# A minibinder against a Dictyostelium archease-like protein

The target is the archease-like protein of Dictyostelium discoideum. Its site centres on a helix bearing acidic and hydrophobic side chains, flanked by strands and loops.

Target sequence: MESYGLGQLKNFEYLDHTADIMFHTWGKDLKEALEQMVLIMNNYMVELDSVELDDSATEQTISVNGHDMDSLLFALLDEFLFVFSTEFIIFKQVQIISFDRENFSIKAIGKGVELDKSKHTTGTEIKAITYSCMKIEENPDKSDIHVIVDI

Starting minibinder, 85 residues: RLYERLKKMNQSEKSDLLIELVEEARSYPGFKEILDRFRREIKDPEYLDMMENPERLEELAKAMTEAELRRAFKVVRRVLWRLRQ

Computed backbone of the complex, before any changes:
């Protein structure tokens, strides 16, 4: 008769991984809440109070599509994050100029300046937008958005 | 600007541009030091390995999906930005 021993826990460690942060923004309507969400994302990475729009400021048009409101929100934030991650532009002003709720598309204009570590106070980089706990609430005179991002 | 260029490129053109950017990063004298410092910060270590392995760079870049290319551009641009500081 063979017997098999039971393994005991002995070869392990707990590792730090994935930090995240939840952003909550609101506005008088969904358009304003969305604009605020883009701005708070930028503010988390670079303190907007340290950013001045001067003659070097540029405008960037961003167009995104989704297949429902959650995926549209994701696409909006992910595209602005991509511009920051590749161009290092800090957007201090954002305006949605087209919001097609039927076809889930947004066109927005961001105005900002290139990141300058000698002038700007940096915060934490955002690695990714997530769908975790994503929530869009629309009420007659207030809209709220919650998004979790990986850092 | 890179973002406007990328919007106009197909996947093959993006792969070629990624290769070009990686080769540029590798040409900086502080390249290895910066990359070693980033290994603990970047959750996608495979893109860092790609940057250190020129023999496999073309193979890996050309095999990437659009989503993989998008992530790779973010990593490579972050490395280049630090190297130029």
């Amino acid at each position: 008769m063979e017997s098999y021993g039971l393994g005991q826990l002995k070869n392990f460690e707990y590792l730090d991984h994935t930090a995240d942060i939840m952003f909550h923004t609101w506005g008088k309507d969904l358009k304003e809440a969305l604009e605020q969400m883009v701005l708070i994302m930028n503010n988390y990475m670079v303190e907007l109070d340290s950013v001045e729009l001067d003659d070097s400021a540029t405008e960037q048009t961003i167009s995104v599509n989704g297949h429902d409101m959650d995926s549209l929100l994701f696409a909006l934030l992910d595209e602005f994050l991509f511009v920051f991650s590749t161009e290092f532009i800090i957007f201090k002003q954002v305006q949605i100029i087209s919001f097609d709720r039927e076809n889930f598309s947004i066109k927005a204009i961001g105005k900002g300046v290139e990141l300058d570590k000698s002038k700007h106070t940096t915060g934490t980089e955002i690695k990714a937008i997530t769908y975790s706990c994503m929530k869009i609430e629309e009420n007659p005179d207030k809209s709220d958005i919650h998004v979790i991002v990986d850092i | 600007r890179l973002y406007e260029r990328l919007k106009k490129m197909n996947q093959s053109e993006k792969s070629d541009l990624l290769i070009e950017l990686v080769e540029e990063a590798r040409s900086y004298p502080g390249f290895k030091e910066i990359l070693d410092r980033f290994r603990r910060e970047i959750k996608d270590p495979e893109y860092l390995d790609m940057m250190e392995n020129p023999e496999r760079l073309e193979e890996l870049a050309k095999a990437m999906t659009e989503a993989e290319l998008r992530r790779a551009f973010k990593v490579v641009r972050r490395v280049l930005w630090r190297l130029r500081q």

The target helix presents D78, E79, F82, T86 and E87, with F88, K117 and E125 in nearby loops. The binder meets this surface mainly through its helices 1 and 6. All structures and effects described here are computed predictions, untested by experiment.

## The E125 loop and the target helix

Round 1 makes the substitution F38R in binder helix 3, where the phenylalanine has no lasting target contact. The variant is predicted to bind more tightly and becomes the current lead. R38 forms a salt bridge with target E125, although binder K43 now sits near the like-charged target K127. The bridge may help, as may removing the phenylalanine.

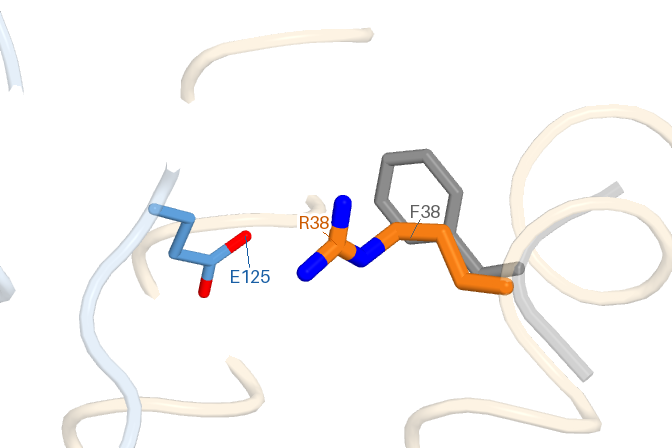
F38R beside target E125, with the old side chain gray, the new one orange and the target residue blue. In every panel, a dashed line is a polar contact in that particular model; the text follows the consensus of the predictions, so the two can differ.

Round 2 tries F73T in helix 6, at a residue that only grazes target T86. Predicted binding is essentially unchanged, so the current lead stays. Threonine grazes T86 too, suggesting that the ring adds little to the interface.

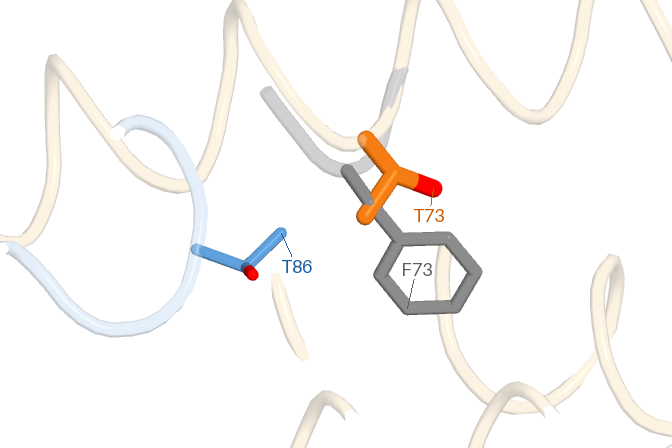
F73T beside target T86.

Round 3 combines E4H, R70M and R77M. In helix 1, E4 hydrogen-bonds to target Q60. In helix 6, R70 forms salt bridges with target D78 and E79, bonds to the D78 backbone and rests against F82, while binder R77 lies against target T86 and F88 and bonds to the T86 backbone. This design is predicted to bind far more weakly and is dropped. The methionines still touch F82 and T86, but those polar bonds vanish, as does binder R38's bridge. No single substitution can be blamed from this round alone.

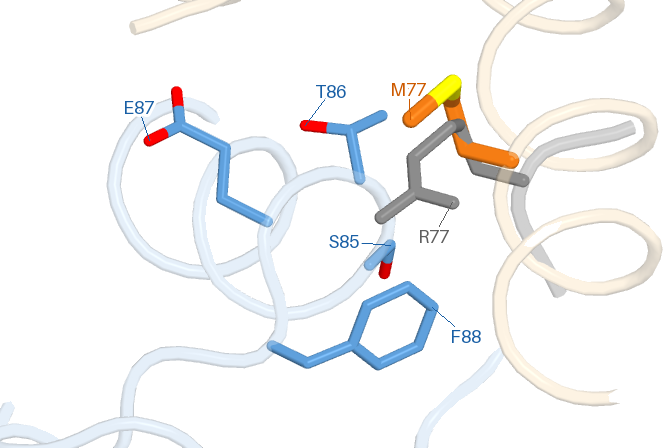
R77M with target S85, T86, E87 and F88.

Round 4 brings together L2N, R70W and W81M. Besides R70's acidic pairings, these involve binder L2's backbone hydrogen bond to target E87 and binder W81's packing against target F88, L115 and K117. The prediction is for much weaker binding, and all three are discarded. The binder cannot be placed reliably, so contacts offer no explanation.

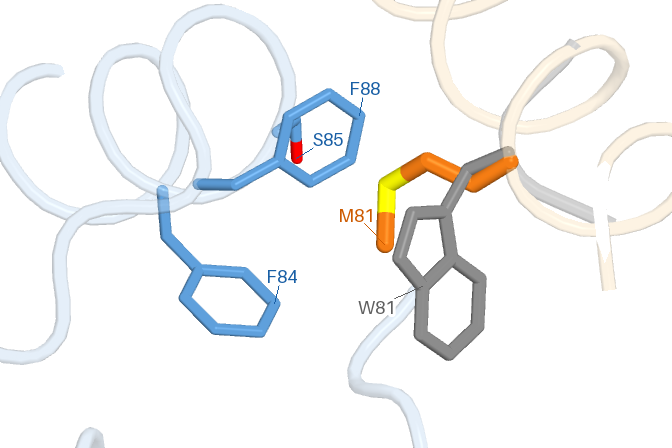
W81M with target F84, S85 and F88, the old binder overlaid on the new pose.

Round 5 makes R70L alone, replacing the arginine that engages target D78, E79 and F82. The variant is predicted to bind far more weakly, and R70 stays. Again no dependable pose emerges. Leucine, like methionine and tryptophan, lacks a positive charge, so the likely loss is the pairing with the acidic patch.

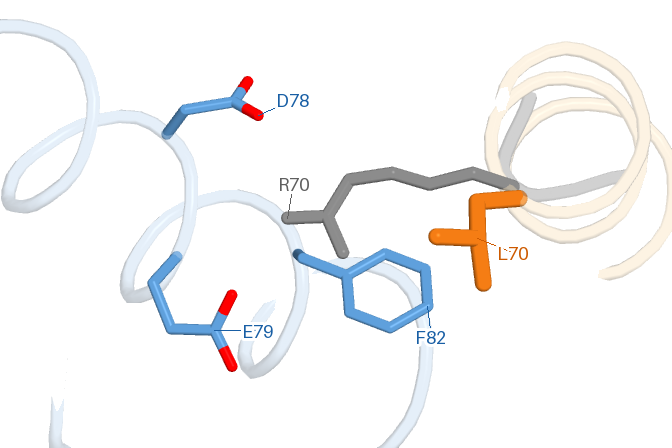
R70L with target D78, E79 and F82.

## Around target T86 and F88

Round 6 combines I19V in helix 2, D44N in a loop and R77A. Of the old residues, only R77 steadily touches the target, at T86 and F88. Predicted to bind more tightly, this design becomes the current lead. A77 still meets T86, binder L2 now settles against it too, and the other new residues make no stable contact. Arginine thus appears dispensable at 77, though the gain cannot be assigned to any one substitution.

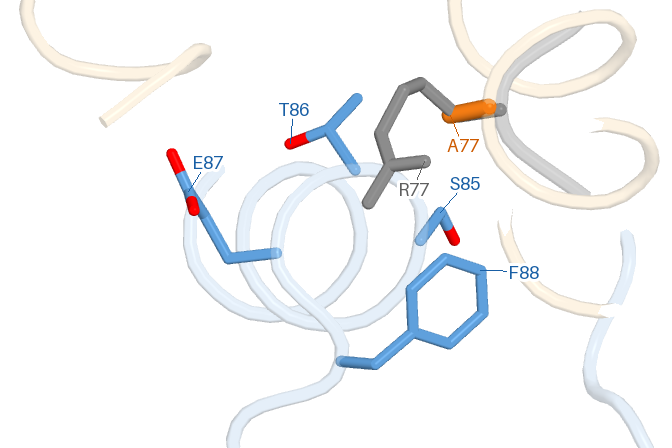
R77A with target S85, T86, E87 and F88.

Round 7 introduces R84N near the end of helix 6, where the arginine has no regular target partner. Binding is predicted to be about the same, and the substitution is not kept. Asparagine also finds no partner, which probably explains the indifference.

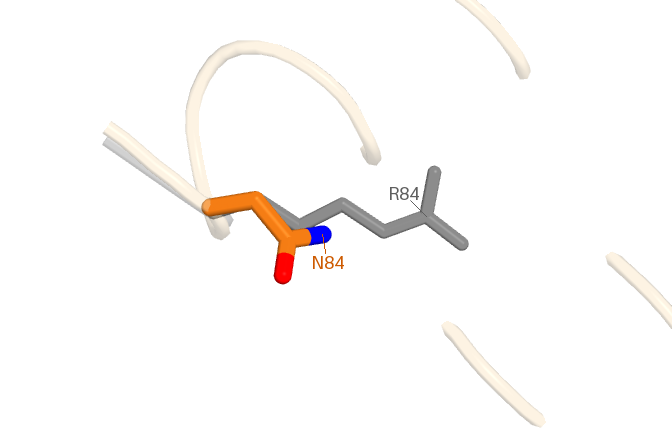
R84N, with no target residue near enough to draw.

In round 8, W81R replaces the helix 6 tryptophan lying against target F88, L115 and K117. The result is predicted to bind more weakly, so W81 remains. Arginine keeps the F88 contact, pairs with target E114 and hydrogen-bonds to the L115 backbone, while binder R38 loses its bridge. The new polar bonds apparently cannot replace the broad packing surface of an indole ring.

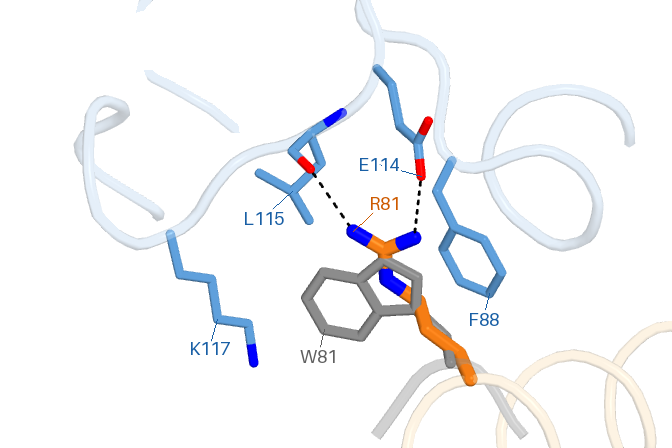
W81R with target F88, E114, L115 and K117.

## Binder helix 1 against the target helix

Round 9 makes L6Y, where the leucine nestles against target F82. The variant probably binds more weakly, though this prediction is uncertain, and it is set aside. Tyrosine still meets F82, and contacts appear elsewhere, including binder R78 with target S85. The contacts do not explain a loss, but the larger ring may fit less comfortably.

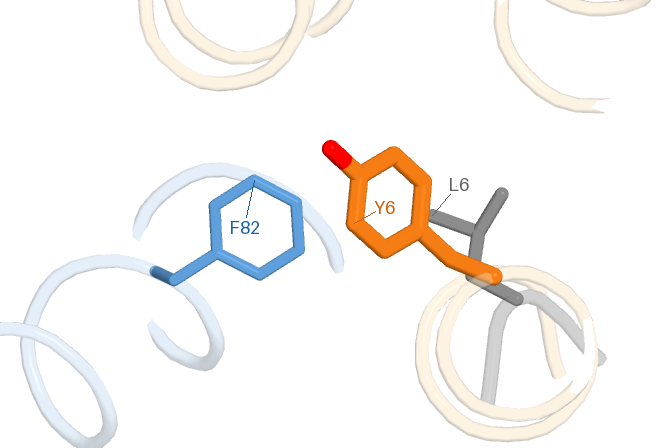
L6Y beside target F82.

Round 10 turns to L2R. The leucine leans on target T86 and makes a backbone hydrogen bond to E87. Weaker binding is predicted, leaving the current lead in place. Arginine retains the E87 bond but trades packing against T86 for a hydrogen bond to its backbone, suggesting that nonpolar contact serves better here.

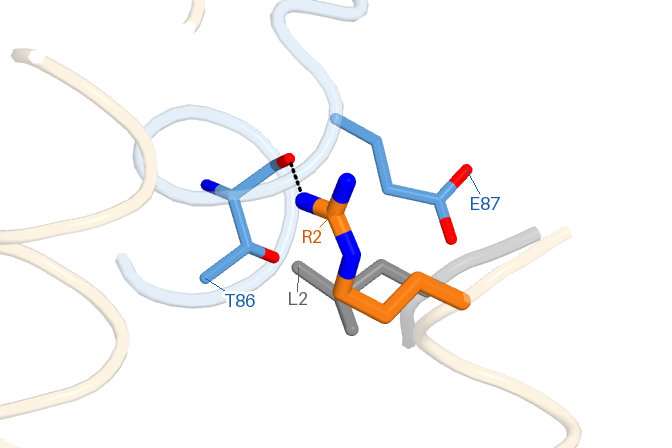
L2R with target T86 and E87.

## The charged rim and target F82

Round 11 reverses a charge in helix 6 with R82D. The arginine sits near target K117, which is also positive. This variant is predicted to bind more tightly and takes over as the current lead. D82 has no persistent target contact, so relief of repulsion is the likely reason. A new salt bridge from binder R1 to target E114 may contribute.

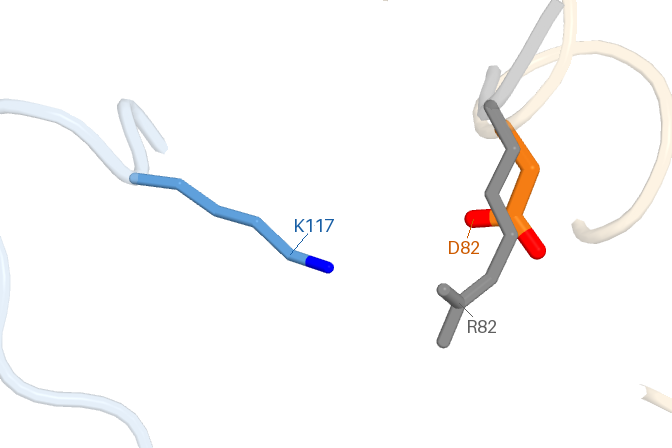
R82D beside target K117.

Round 12 combines L6I, S12A and R38I. Binder L6 touches target F82, S12 in helix 2 has no steady partner, and R38 pairs with target E125. The design is predicted to bind about as tightly and is not adopted. I6 preserves the F82 contact, A12 stays unengaged and I38 loses the bridge, while binder K43 gains one with target D16. Either these changes offset each other, or R38's bridge matters less than removing the original phenylalanine.

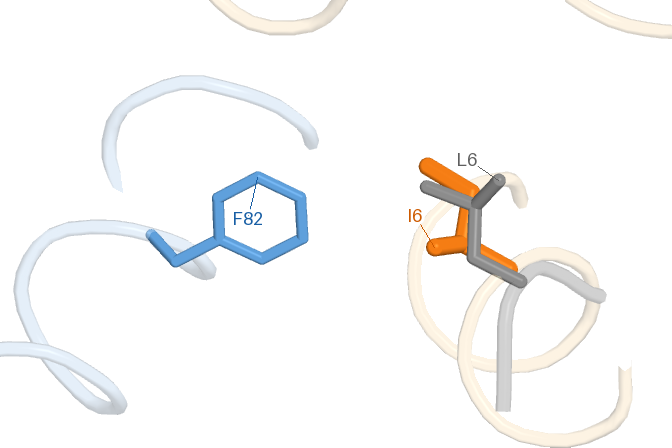
L6I beside target F82.

Round 13 places I42G in a binder loop, where isoleucine makes no sustained target contact. Predicted binding holds level, and I42 is retained. Glycine gains a backbone hydrogen bond to target K127, while binder R1 switches from target E114 to Q60. These exchanges seem to bring no net benefit.

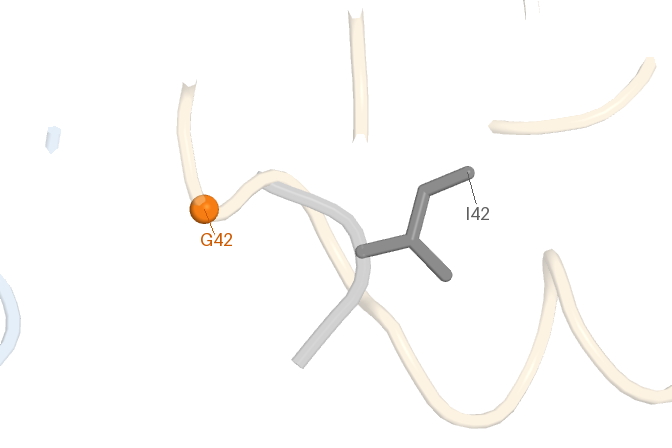
I42G, with the old binder overlaid on the new pose and no target residue close enough to draw.

## Around target E87 and F88

Round 14 makes R1Y at the binder's tip, where arginine lies along target E87 and pairs with E114. The variant is predicted to bind more weakly and is dropped. Tyrosine only brushes those residues, and hydrogen bonds from binder L2 to target E87 and binder E4 to target Q60 disappear. A positive charge here plausibly steadies the start of helix 1.

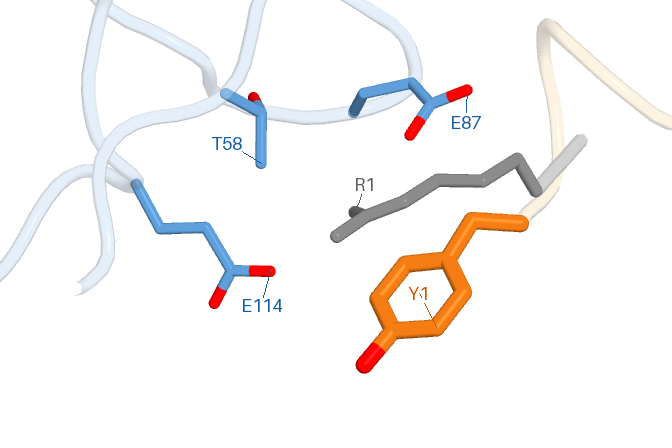
R1Y with target T58, E87 and E114.

Round 15 tests Y3H in helix 1. The tyrosine sits among target Q60, I62, E79, F82, V83 and E87, hydrogen-bonding to E79. With histidine, the binder is predicted to bind more weakly, so Y3 stays. H3 keeps F82, V83 and E87, adding a hydrogen bond to E87, but loses Q60, I62 and E79. The smaller ring probably cannot span this pocket.

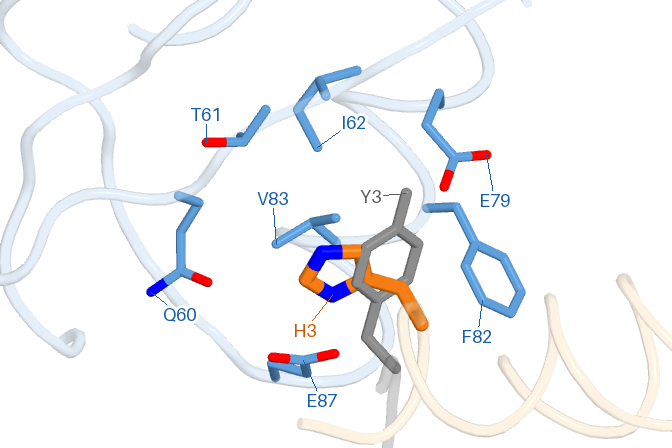
Y3H with target Q60, T61, I62, E79, F82, V83 and E87.

Round 16 makes R78Y in helix 6, where arginine touches target F88 and forms a salt bridge with E125. No appreciable change in binding is predicted, and the current lead stands. Tyrosine rests against target S85, F88 and E125, so added packing may compensate for the lost bridge.

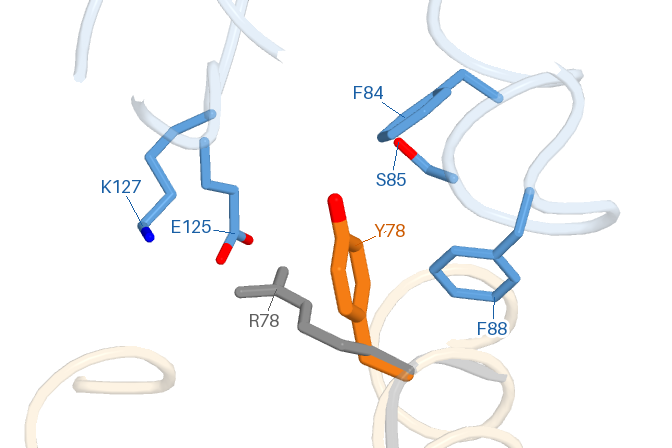
R78Y with target F84, S85, F88, E125 and K127.

## The whole interface

The best design comes from round 11 and carries I19V, F38R, D44N, R77A and R82D. It is predicted to bind far more tightly than the start, with a confidently modelled interface.

Final sequence: RLYERLKKMNQSEKSDLLVELVEEARSYPGFKEILDRRRREIKNPEYLDMMENPERLEELAKAMTEAELRRAFKVVARVLWDLRQ

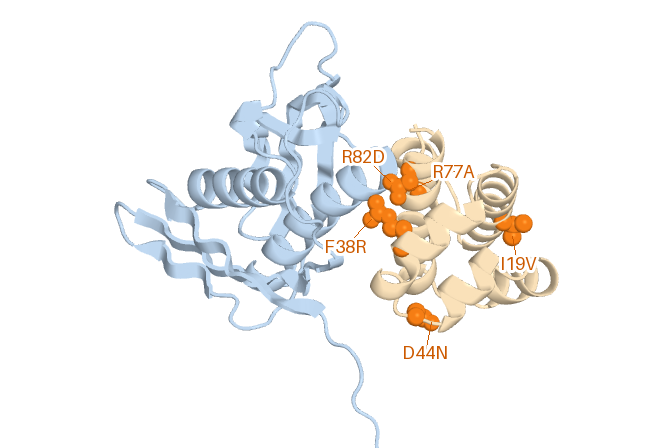
The final complex, with the target pale blue, the binder pale orange and side chains that differ from the start as orange spheres.

The predictions favor a binder with arginine at 70 facing target D78 and E79, tyrosine at 3 reaching from target F82 to Q60 and I62, and tryptophan at 81 covering target F88, L115 and K117. Supporting these are arginine at 1 near target E87 and E114, leucine at 2 against target T86, and probably an aliphatic side chain at 6 against target F82.

Binder positions 38, 42, 73, 78 and 84 appear more tolerant, and alanine suffices at 77. The predictions argue against a hydrophobic replacement at 70, a smaller ring at 3, tyrosine at 1, arginine at 2 or 81, and a positive charge at 82 beside target K117.